A 74-residue minibinder has to hold a patch on a putative chitinase from Pseudomonas, an enzyme of the family that breaks down chitin; the sequence shown may be one domain of it. The patch sets a mixed chemical problem. Greasy and aromatic side chains (Leu101, Trp125, Val126, Trp158, Phe159) lie beside two positive charges, Arg100 and Arg180, and among polar groups and exposed backbone around Gly102, Ser133, Ser162 and Asn163. A binder must bury grease, answer charge and satisfy hydrogen bonds, all at once.

Both the structures and the binding effects here are computed estimates, and only experiments could confirm them.

Target sequence: MPITQQQLLQILPNAGPVAGVFVSALNDAMDRFKITGLLRVAAFLAQIGHESGQLRALVENLNYSADGLIRTWPKRFNLATATSVARKPEQIANIVYASRLGNGPAVTGDGWRYRGRGLIQVTGWVNYQACGSALGLDLLTKPELLEQPAYAALSAAWFWSSNGLNELADAGQFEAITRRINGGLNGQADRLKLWTKATAVLSAETYAAIL

Starting binder: MSKVEIEVKAPEGREVSAEAIMDALADALKGLRVVFLMVSDLGDGRFLVRVQAKDDEERVRRIVERELERVLNE

Modelled complex:
């Protein structure tokens, strides 16, 4: 059963106007990757909602202050180097993502080219290549396609499905989903809150529509 | 589609991050038709590696296992 824009706004109220931009894209992506039924859809929307700032964060910002750079990458920046690139997102991306995730060295520009995009922040050459292979898109040449709502949603559903998260959702193992997405439980209180909301909203409308 | 899923544990005293494993595998799998690559930190030095590729499964598995042995022991 497709979700409605009203249901999406009830689950992710901070999405505001972008809920209308994403509702068709999310329904199409969930259908394609078999994210169907209450358990899967509720868990998916909760996790993707948390990861994307309720659909509002599609492109990694990377506009760090010098303090932010040092705090986030203390092995890569001292005061002098952080100050030299503070608030320069492209230079920051090419430094912090150099030789990461299949990227080349900083001089290639791969860090900026393959910075985080989409509802789950596809990042790095290897992930852009894999996502493109899975979706039938040339994301290595046209990485900006992941900024489009349809492809942002498809990449999130691809990530979800490829990680076996439908099966964890069927089993009610929401904490295990968080660990597989995040590597730990960062933000779990918010994810649980969204999950409770999604379950309530979808239960009320889905069961009524079926009956 | 080849699906390779391997759970591995770093030797005692070896400090390896999921990021280091991911970067090593990203490099080792260049040239293959990878459709999905993920390294998950399960805690206690344990990691789950998942690869989906259009290449022959035994070839993919051999590359992944060889690279995991290298990264975890070097």
């Amino acid at each position: 059963m497709p979700i409605t824009q009203q249901q999406l706004l009830q689950i992710l109220p901070n999405a505001g106007p972008v809920a209308g931009v994403f509702v068709s894209a999310l329904n199409d992506a969930m259908d394609r990757f078999k994210i169907t039924g209450l358990l899967r859809v509720a868990a998916f929307l909760a996790q993707i909602g948390h990861e994307s700032g309720q659909l509002r964060a599609l492109v990694e910002n990377l506009n760090y202050s010098a303090d932010g750079l040092i705090r986030t990458w203390p092995k890569r920046f001292n005061l002098a180097t952080a100050t030299s690139v503070a608030r320069k997102p492209e230079q920051i991306a090419n430094i912090v993502y150099a030789s990461r995730l299949g990227n080349g060295p900083a001089v290639t520009g791969d860090g900026w080219r393959y910075r985080g995009r989409g509802l789950i922040q596809v990042t790095g050459w290897v992930n852009y290549q894999a996502c493109g292979s899975a979706l039938g898109l040339d994301l290595l040449t046209k990485p900006e396609l992941l900024e489009q709502p349809a492809y942002a949603a498809l990449s999130a559903a691809w990530f979800w499905s490829s990680n076996g998260l439908n099966e964890l959702a069927d089993a009610g193992q929401f904490e295990a989903i968080t660990r597989r997405i995040n590597g730990g439980l960062n933000g779990q209180a918010d994810r649980l809150k969204l999950w409770t909301k999604a379950t309530a909203v979808l239960s009320a409308e889905t069961y009524a529509a079926i009956l | 589609m080849s699906k390779v899923e391997i759970e591995v544990k770093a030797p005692e005293g070896r400090e390896v991050s999921a990021e280091a494993i991911m970067d090593a595998l990203a490099d080792a799998l260049k040239g293959l038709r990878v459709v999905f690559l993920m390294v998950s930190d399960l805690g206690d030095g344990r990691f789950l590696v998942r690869v989906q590729a259009k290449d022959d499964e035994e070839r993919v598995r051999r590359i992944v296992e060889r690279e995991l042995e290298r990264v975890l022991n070097e």

The starting binder meets the patch with its first helix, the loop after it, and strands 2 and 3. It is the first running best, and each candidate below changes the running best of its moment.

Problem: Candidate 1 combines two substitutions, alanine 26 to valine and phenylalanine 36 to arginine. Ala26, on helix 1, touches target Leu101 and Val126; Phe36, on strand 2, sits against target Trp158, Phe159, Ser162 and Asn163. Can this surface take a bulkier helix residue and a charge among its aromatics?

Solution: The pair is predicted to destabilize the complex strongly, and the running best stays. The model gives no dependable pose, so new contacts cannot be read. A charge placed beside Trp158 and Phe159 is a likely cost, though the valine's share is unknown.

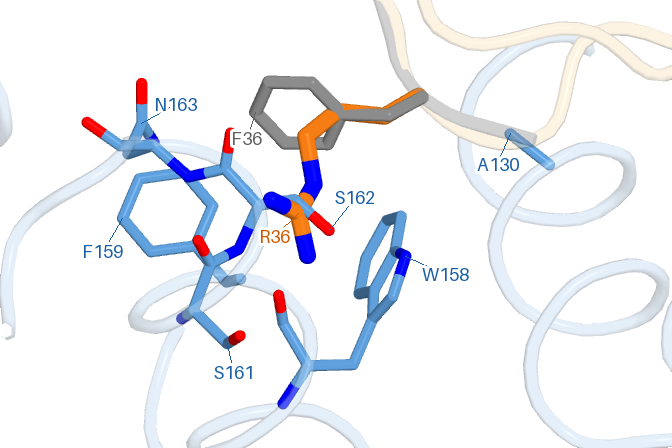
Phenylalanine 36 to arginine, laid onto the earlier pose, with the old side chain gray, the new one orange and target residues including Trp158, Phe159 and Asn163 blue. These views use one predicted model apiece and draw its polar contacts as dashes; some don't hold up in repeat predictions, and the text doesn't count them.

Problem: Candidate 2 pairs alanine 26 to valine with lysine 30 to isoleucine. Lys30, in the loop after helix 1, lies against target Gly102 and Trp125, and its side chain hydrogen-bonds to the backbone of Gly102. Can a greasy side chain replace it?

Solution: The predicted effect is strongly negative, so neither substitution is kept. The placement is too uncertain to show contacts. Isoleucine cannot make lysine's hydrogen bond, which may matter, but the two changes are not separated.

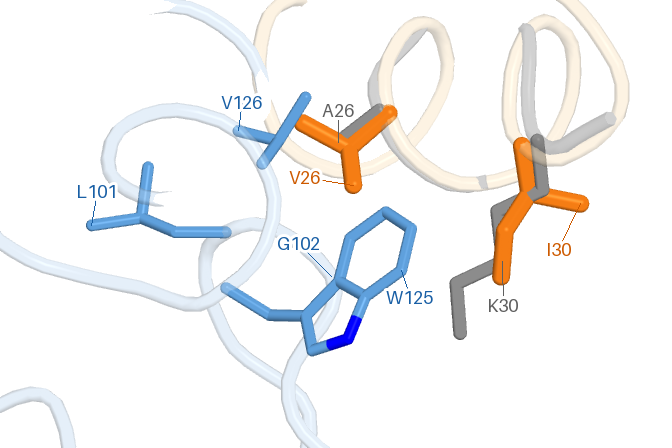
Alanine 26 to valine and lysine 30 to isoleucine, laid onto the earlier pose near target Leu101, Gly102, Trp125 and Val126.

Problem: Candidate 3 makes a single substitution, lysine 30 to leucine, at the same loop position beside target Gly102 and Trp125. Does a flexible greasy chain do the job alone?

Solution: It is predicted to destabilize the complex by a wide margin, and lysine remains. The interface is no longer modelled with confidence. With nothing else altered, the loss of lysine's polar, charged end is the plausible reason.

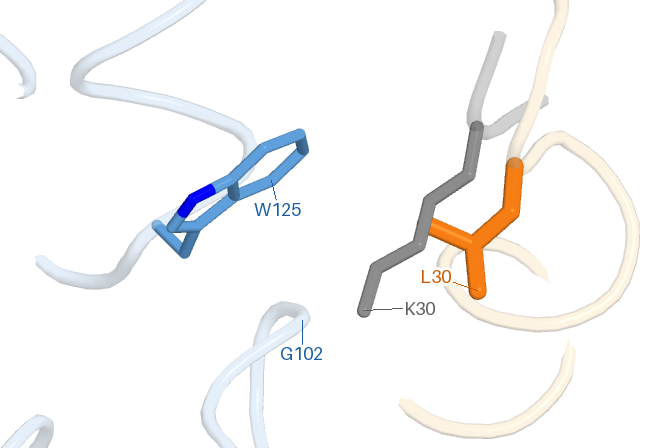
Lysine 30 to leucine, with target Gly102 and Trp125.

Problem: Candidate 4 changes methionine 22 to phenylalanine. Met22 lies on helix 1 and touches target Leu101. Does an aromatic ring cover more of the greasy surface?

Solution: The predicted effect is negative, plainly but not drastically, and methionine stays. Phe22 does reach both Leu101 and Val126, and the binder's Arg50 gains a hydrogen bond to the backbone of Ser162. However, the binder's Ala26 loses its contact with Leu101, so the larger ring may crowd its neighbor.

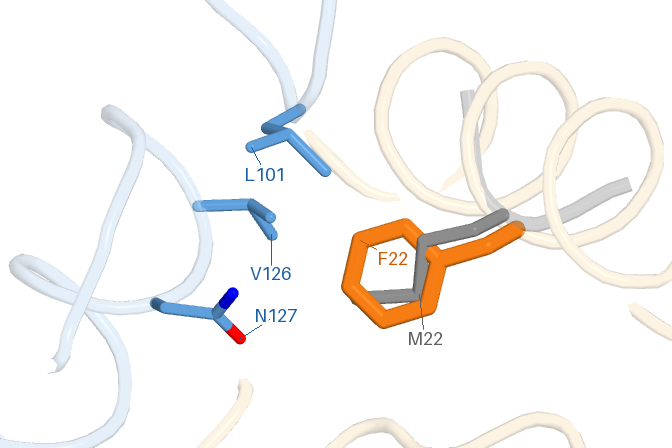
Methionine 22 to phenylalanine, with target Leu101, Val126 and Asn127.

Problem: Candidate 5 joins phenylalanine 36 to tyrosine with arginine 50 to methionine. Phe36 fills the aromatic site at target Trp158 and Phe159. Arg50, on strand 3, touches target Asn163 and hydrogen-bonds to its backbone, yet sits near the like charge of target Arg180. Does removing that repulsion pay?

Solution: A large destabilization is predicted, and both original residues stay. No trustworthy pose emerges. Methionine relieves the repulsion but cannot replace arginine's hydrogen bond; tyrosine's added hydroxyl may also be unwelcome, and the pair leaves the blame undivided.

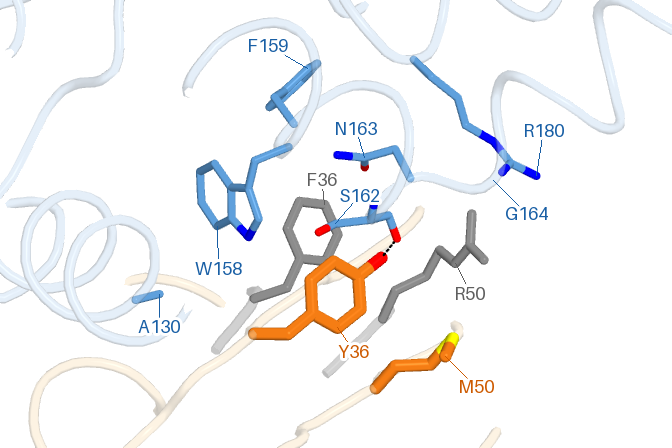
Phenylalanine 36 to tyrosine and arginine 50 to methionine, with target Trp158, Phe159, Asn163 and Arg180.

Problem: Candidate 6 tests phenylalanine 36 to glutamine alone. The old ring touches target Trp158, Phe159, Ser162 and Asn163. Can a polar side chain earn its place through hydrogen bonding?

Solution: Glutamine is predicted to destabilize the complex, and phenylalanine is retained. Gln36 does hydrogen-bond to the backbone of Ser162, but it no longer touches either aromatic. Nearby, the binder's Met38 trades Phe159 for Asn163, Arg50 loses its packing on Asn163, and Gln52 loses its hydrogen bond to Ser162. One new polar contact probably does not repay the lost greasy contact.

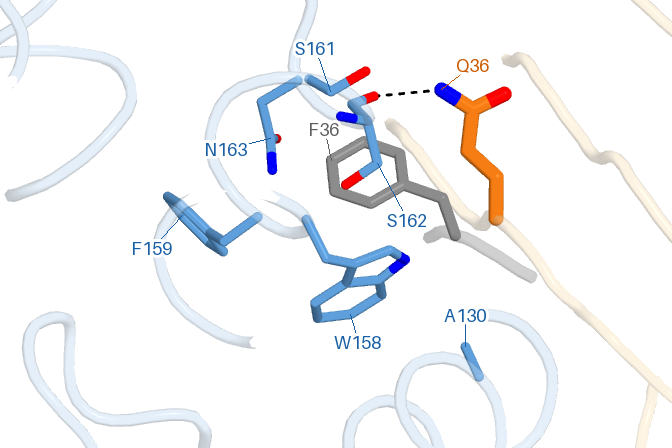
Phenylalanine 36 to glutamine, with target Trp158, Phe159, Ser162 and Asn163.

Problem: Candidate 7 shortens an acid, glutamate 19 to aspartate. Glu19, on helix 1, rests against target Arg100. Does the shorter acid pair better with that positive charge?

Solution: Essentially no change in stability is predicted, and the running best keeps glutamate. Asp19 still touches Arg100 and now forms a salt bridge with it, while the binder's Leu37 loses its contact with target Val126. That loss may offset the gain.

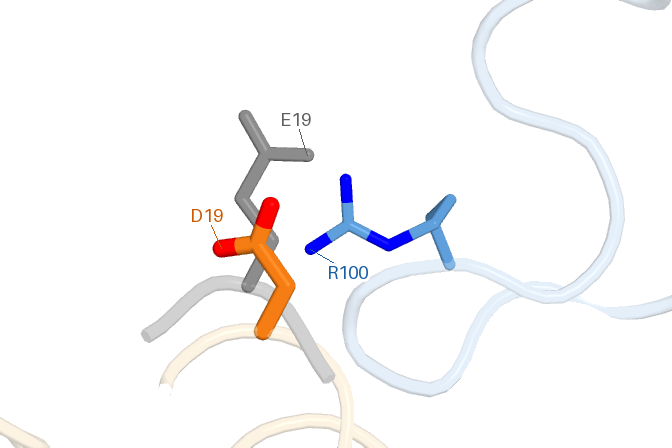
Glutamate 19 to aspartate, with target Arg100.

Problem: Candidate 8 isolates the strand 3 position with arginine 50 to tyrosine. The arginine touches target Asn163 and bonds to its backbone, with Arg180 close by. Is an uncharged aromatic a better neighbor?

Solution: The predicted effect is negative and large, so arginine stays. The new residue's contacts cannot be read with any confidence. Removing the like charge evidently does not suffice; the loss of arginine's own hydrogen bond is a likely factor.

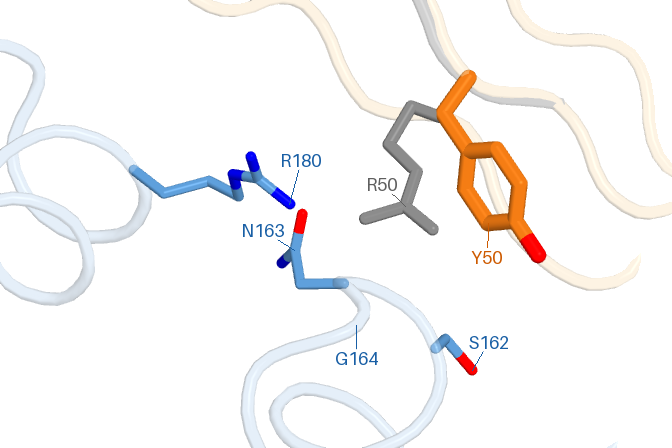
Arginine 50 to tyrosine, laid onto the earlier pose near target Ser162, Asn163 and Arg180.

Problem: Candidate 9 combines alanine 26 to aspartate with serine 40 to glutamine. Ala26 touches target Leu101 and Val126, whereas Ser40, on strand 2, only grazes target Arg180. What does an acid do on the greasy side of the helix?

Solution: The complex is predicted to be much less stable, and neither substitution is carried forward. The model cannot place the interface reliably. Aspartate's charge is poorly matched to Leu101 and Val126, a reasonable suspicion that the accompanying glutamine keeps from being proof.

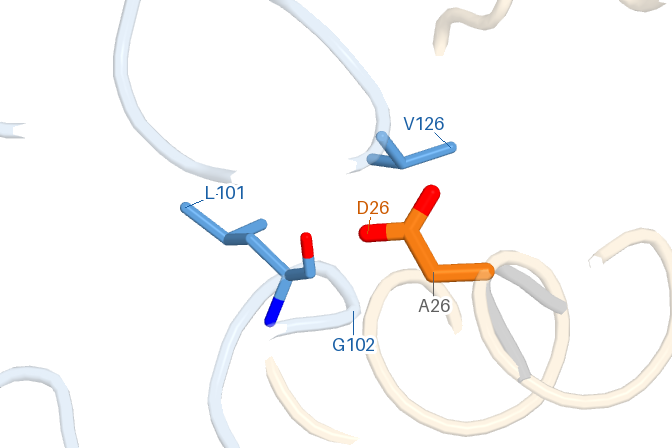
Alanine 26 to aspartate, laid onto the earlier pose near target Leu101, Gly102 and Val126.

Problem: Candidate 10 pairs aspartate 41 to glutamate with arginine 50 to proline. Asp41, on strand 2, has only marginal contact with target Gly183; Arg50 holds the Asn163 backbone. Can strand 3 accept proline here?

Solution: Strong destabilization is predicted, and the running best is unchanged. No settled pose is available. Proline removes arginine's hydrogen-bonding side chain and tends to disturb strands, so it is the likelier culprit, though not an isolated one.

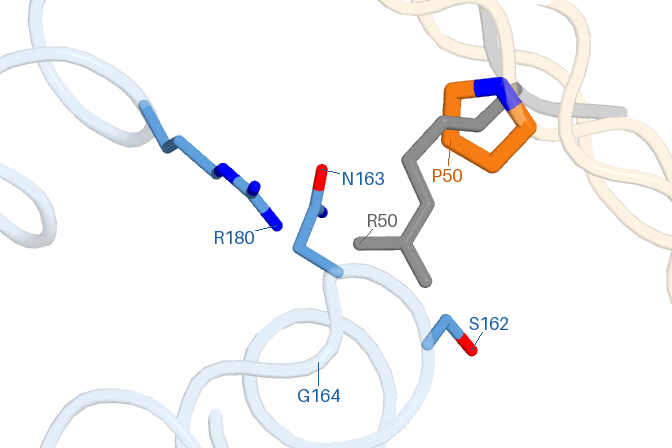
Arginine 50 to proline, with target Ser162, Asn163 and Arg180.

Problem: Candidate 11 changes valine 34 to tryptophan. Val34 sits in the loop leading into strand 2, where its backbone hydrogen-bonds to target Gln129. Is there room for a much larger side chain?

Solution: This substitution is predicted to be heavily destabilizing, and valine remains. The modelled interface loses its certainty. Tryptophan's bulk is the simplest explanation, since the original bond uses backbone that both residues possess.

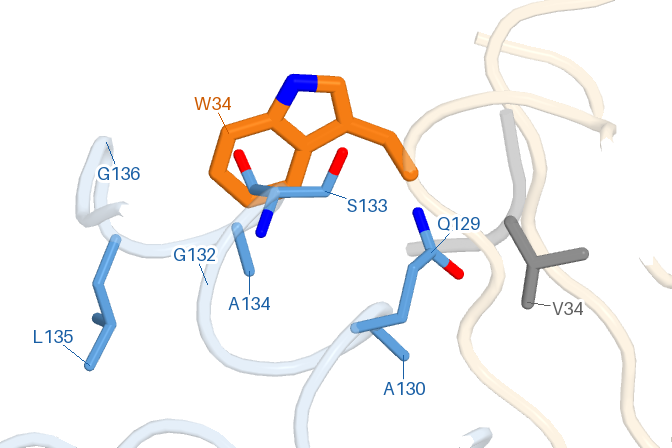
Valine 34 to tryptophan, laid onto the earlier pose near target Gln129, Ser133 and Ala134.

Problem: Candidate 12 brings together lysine 30 to methionine and phenylalanine 36 to asparagine. Lys30 bonds to the Gly102 backbone and touches Trp125; Phe36 covers Trp158 and Phe159. What happens when the polar site turns greasy and the greasy site turns polar?

Solution: The predicted effect is severely negative, and both originals stay. The pose is too doubtful for contacts to be listed. Each change is mismatched to its surroundings in polarity, but their separate costs are unknown.

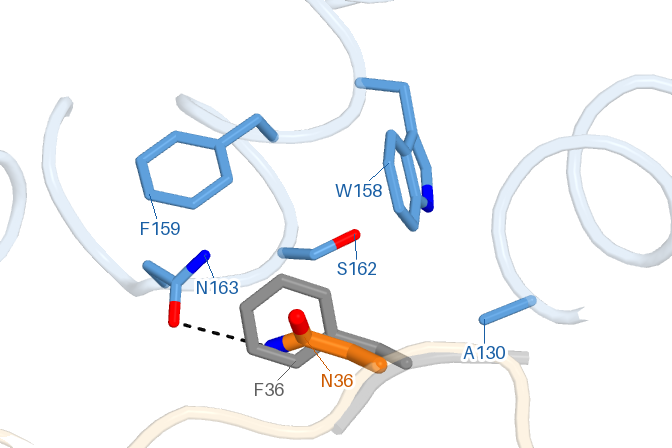
Phenylalanine 36 to asparagine, with target Trp158, Phe159, Ser162 and Asn163.

Problem: Candidate 13 works at the edge, with leucine 48 to glycine on strand 3 and lysine 54 to arginine in a loop. Leu48 only brushes target Arg180, and Lys54 only brushes target Ser133. Can such marginal positions matter?

Solution: Together they are predicted to stabilize the complex, and both carry forward in a new running best. Gly48 has no steady target contact, while the side chain of Arg54 hydrogen-bonds to the backbone of Ser133. That bond is a plausible source of the gain, but glycine's part is untested.

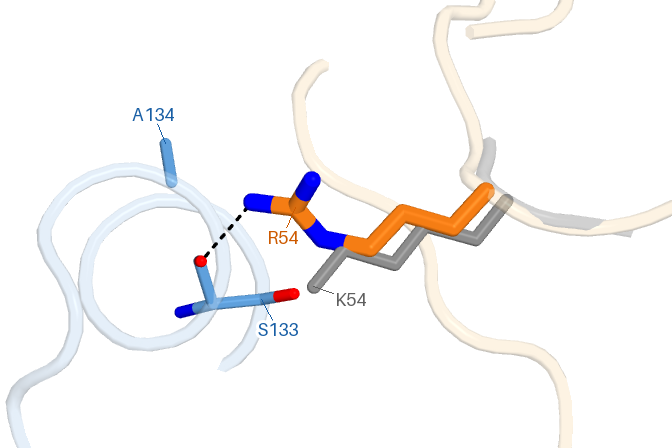
Lysine 54 to arginine, with target Ser133 and Ala134.

Problem: Candidate 14 adds leucine 37 to valine. Leu37, on strand 2, touches target Val126. Does trimming this greasy side chain help or cost?

Solution: The predicted effect is positive, so valine 37 joins glycine 48 and arginine 54 in the running best. Val37 keeps the contact with Val126, yet the binder's Glu19 loses Arg100 and the backbone of Val34 loses its bond to Gln129. The contacts do not explain the gain; valine's general liking for strands may contribute.

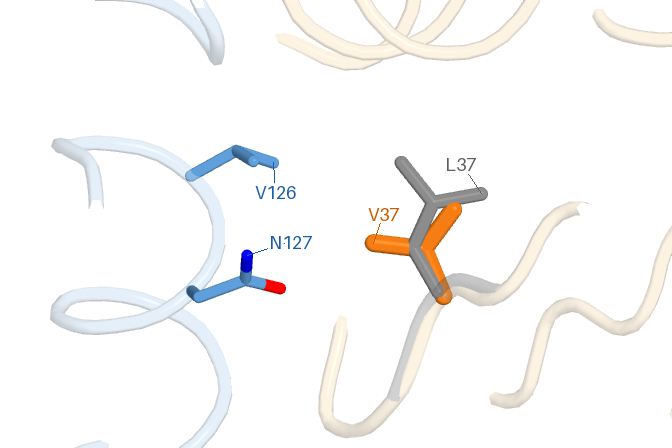
Leucine 37 to valine, with target Val126 and Asn127.

Problem: Candidate 15 changes alanine 26 to proline, by itself. The alanine lies on helix 1 against target Leu101 and Val126. Can the helix tolerate proline there?

Solution: A large loss of stability is predicted, and alanine stays. No reliable arrangement of the interface is modelled. Proline commonly disrupts helices, which is the probable reason.

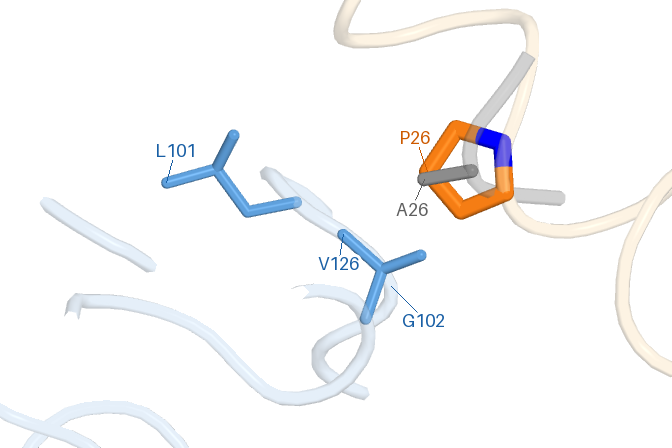
Alanine 26 to proline, with target Leu101, Gly102 and Val126.

Problem: Candidate 16 combines aspartate 23 to glutamate with valine 37 to arginine. Asp23, on helix 1, forms a salt bridge with target Arg100 and hydrogen-bonds to the backbone of Leu101; Val37 touches Val126. Do a longer acid and a new positive charge fit?

Solution: The pair is predicted to be strongly destabilizing, and neither is adopted. The contacts cannot be resolved. Arginine's charge suits Val126 poorly, but the longer acid could also contribute.

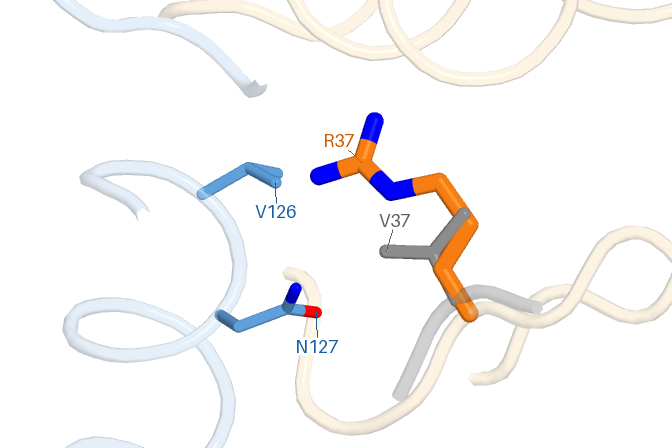
Valine 37 to arginine, laid onto the earlier pose near target Val126 and Asn127.

Problem: Candidate 17 changes methionine 38 to isoleucine. Met38, on strand 2, touches target Phe159. Is one greasy side chain as good as another?

Solution: Isoleucine is predicted to destabilize the complex greatly, and methionine remains. The model offers no firm pose to interpret. Since both residues are greasy, a difference in shape is the likeliest clue, not polarity.

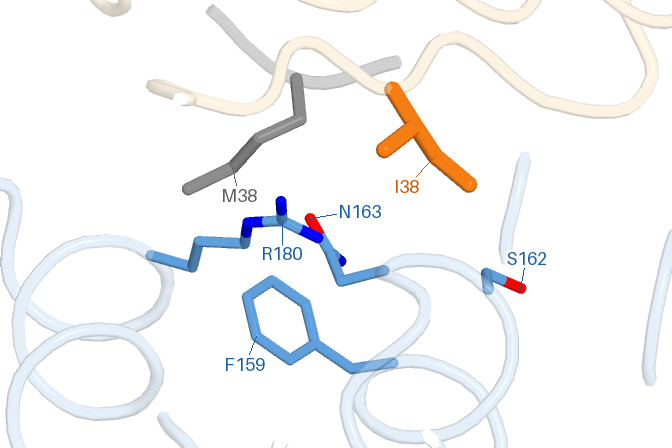
Methionine 38 to isoleucine, with target Phe159, Ser162, Asn163 and Arg180.

The overall best is therefore the running best from candidate 14, carrying leucine 37 to valine, leucine 48 to glycine and lysine 54 to arginine. It is predicted to form a more stable complex than the starting binder.

Final binder: MSKVEIEVKAPEGREVSAEAIMDALADALKGLRVVFVMVSDLGDGRFGVRVQARDDEERVRRIVERELERVLNE

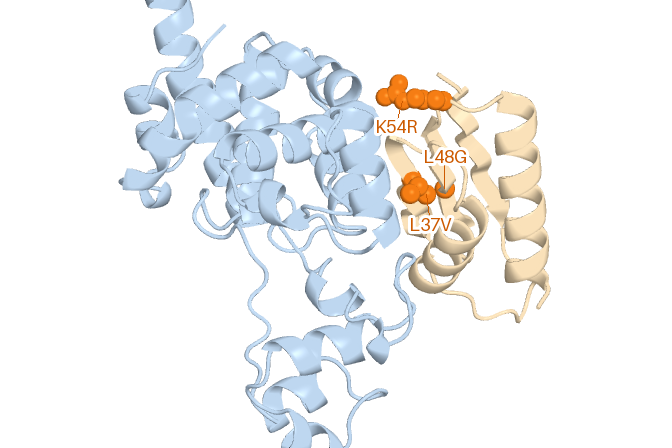
The whole final complex, with the target pale blue, the binder pale orange and the side chains that differ from the start shown as orange spheres.

What does this target want from a binder? The predictions favor phenylalanine at 36, against Trp158 and Phe159: glutamine alone is worse, and arginine, tyrosine and asparagine do badly in combinations. Greasy residues also suit 22, 37 and 38, but shape counts, with methionine favored at 22 and 38 and valine at 37. Position 26 favors small alanine; proline alone is very costly, while valine and aspartate were only tried alongside other changes.

The polar positions need side chains that can reach the target's backbone. Lysine at 30 serves Gly102, and greasy replacements fare poorly. Arginine is favored at 50 despite nearby Arg180, and arginine at 54 may help through Ser133, if glycine 48 is not the cause. Aspartate at 23 answers Arg100, though its replacement was never tested alone; position 19 accepts either acid. The predictions advise against tryptophan at 34, and against trading a matched contact for bulk or for a lone new bond.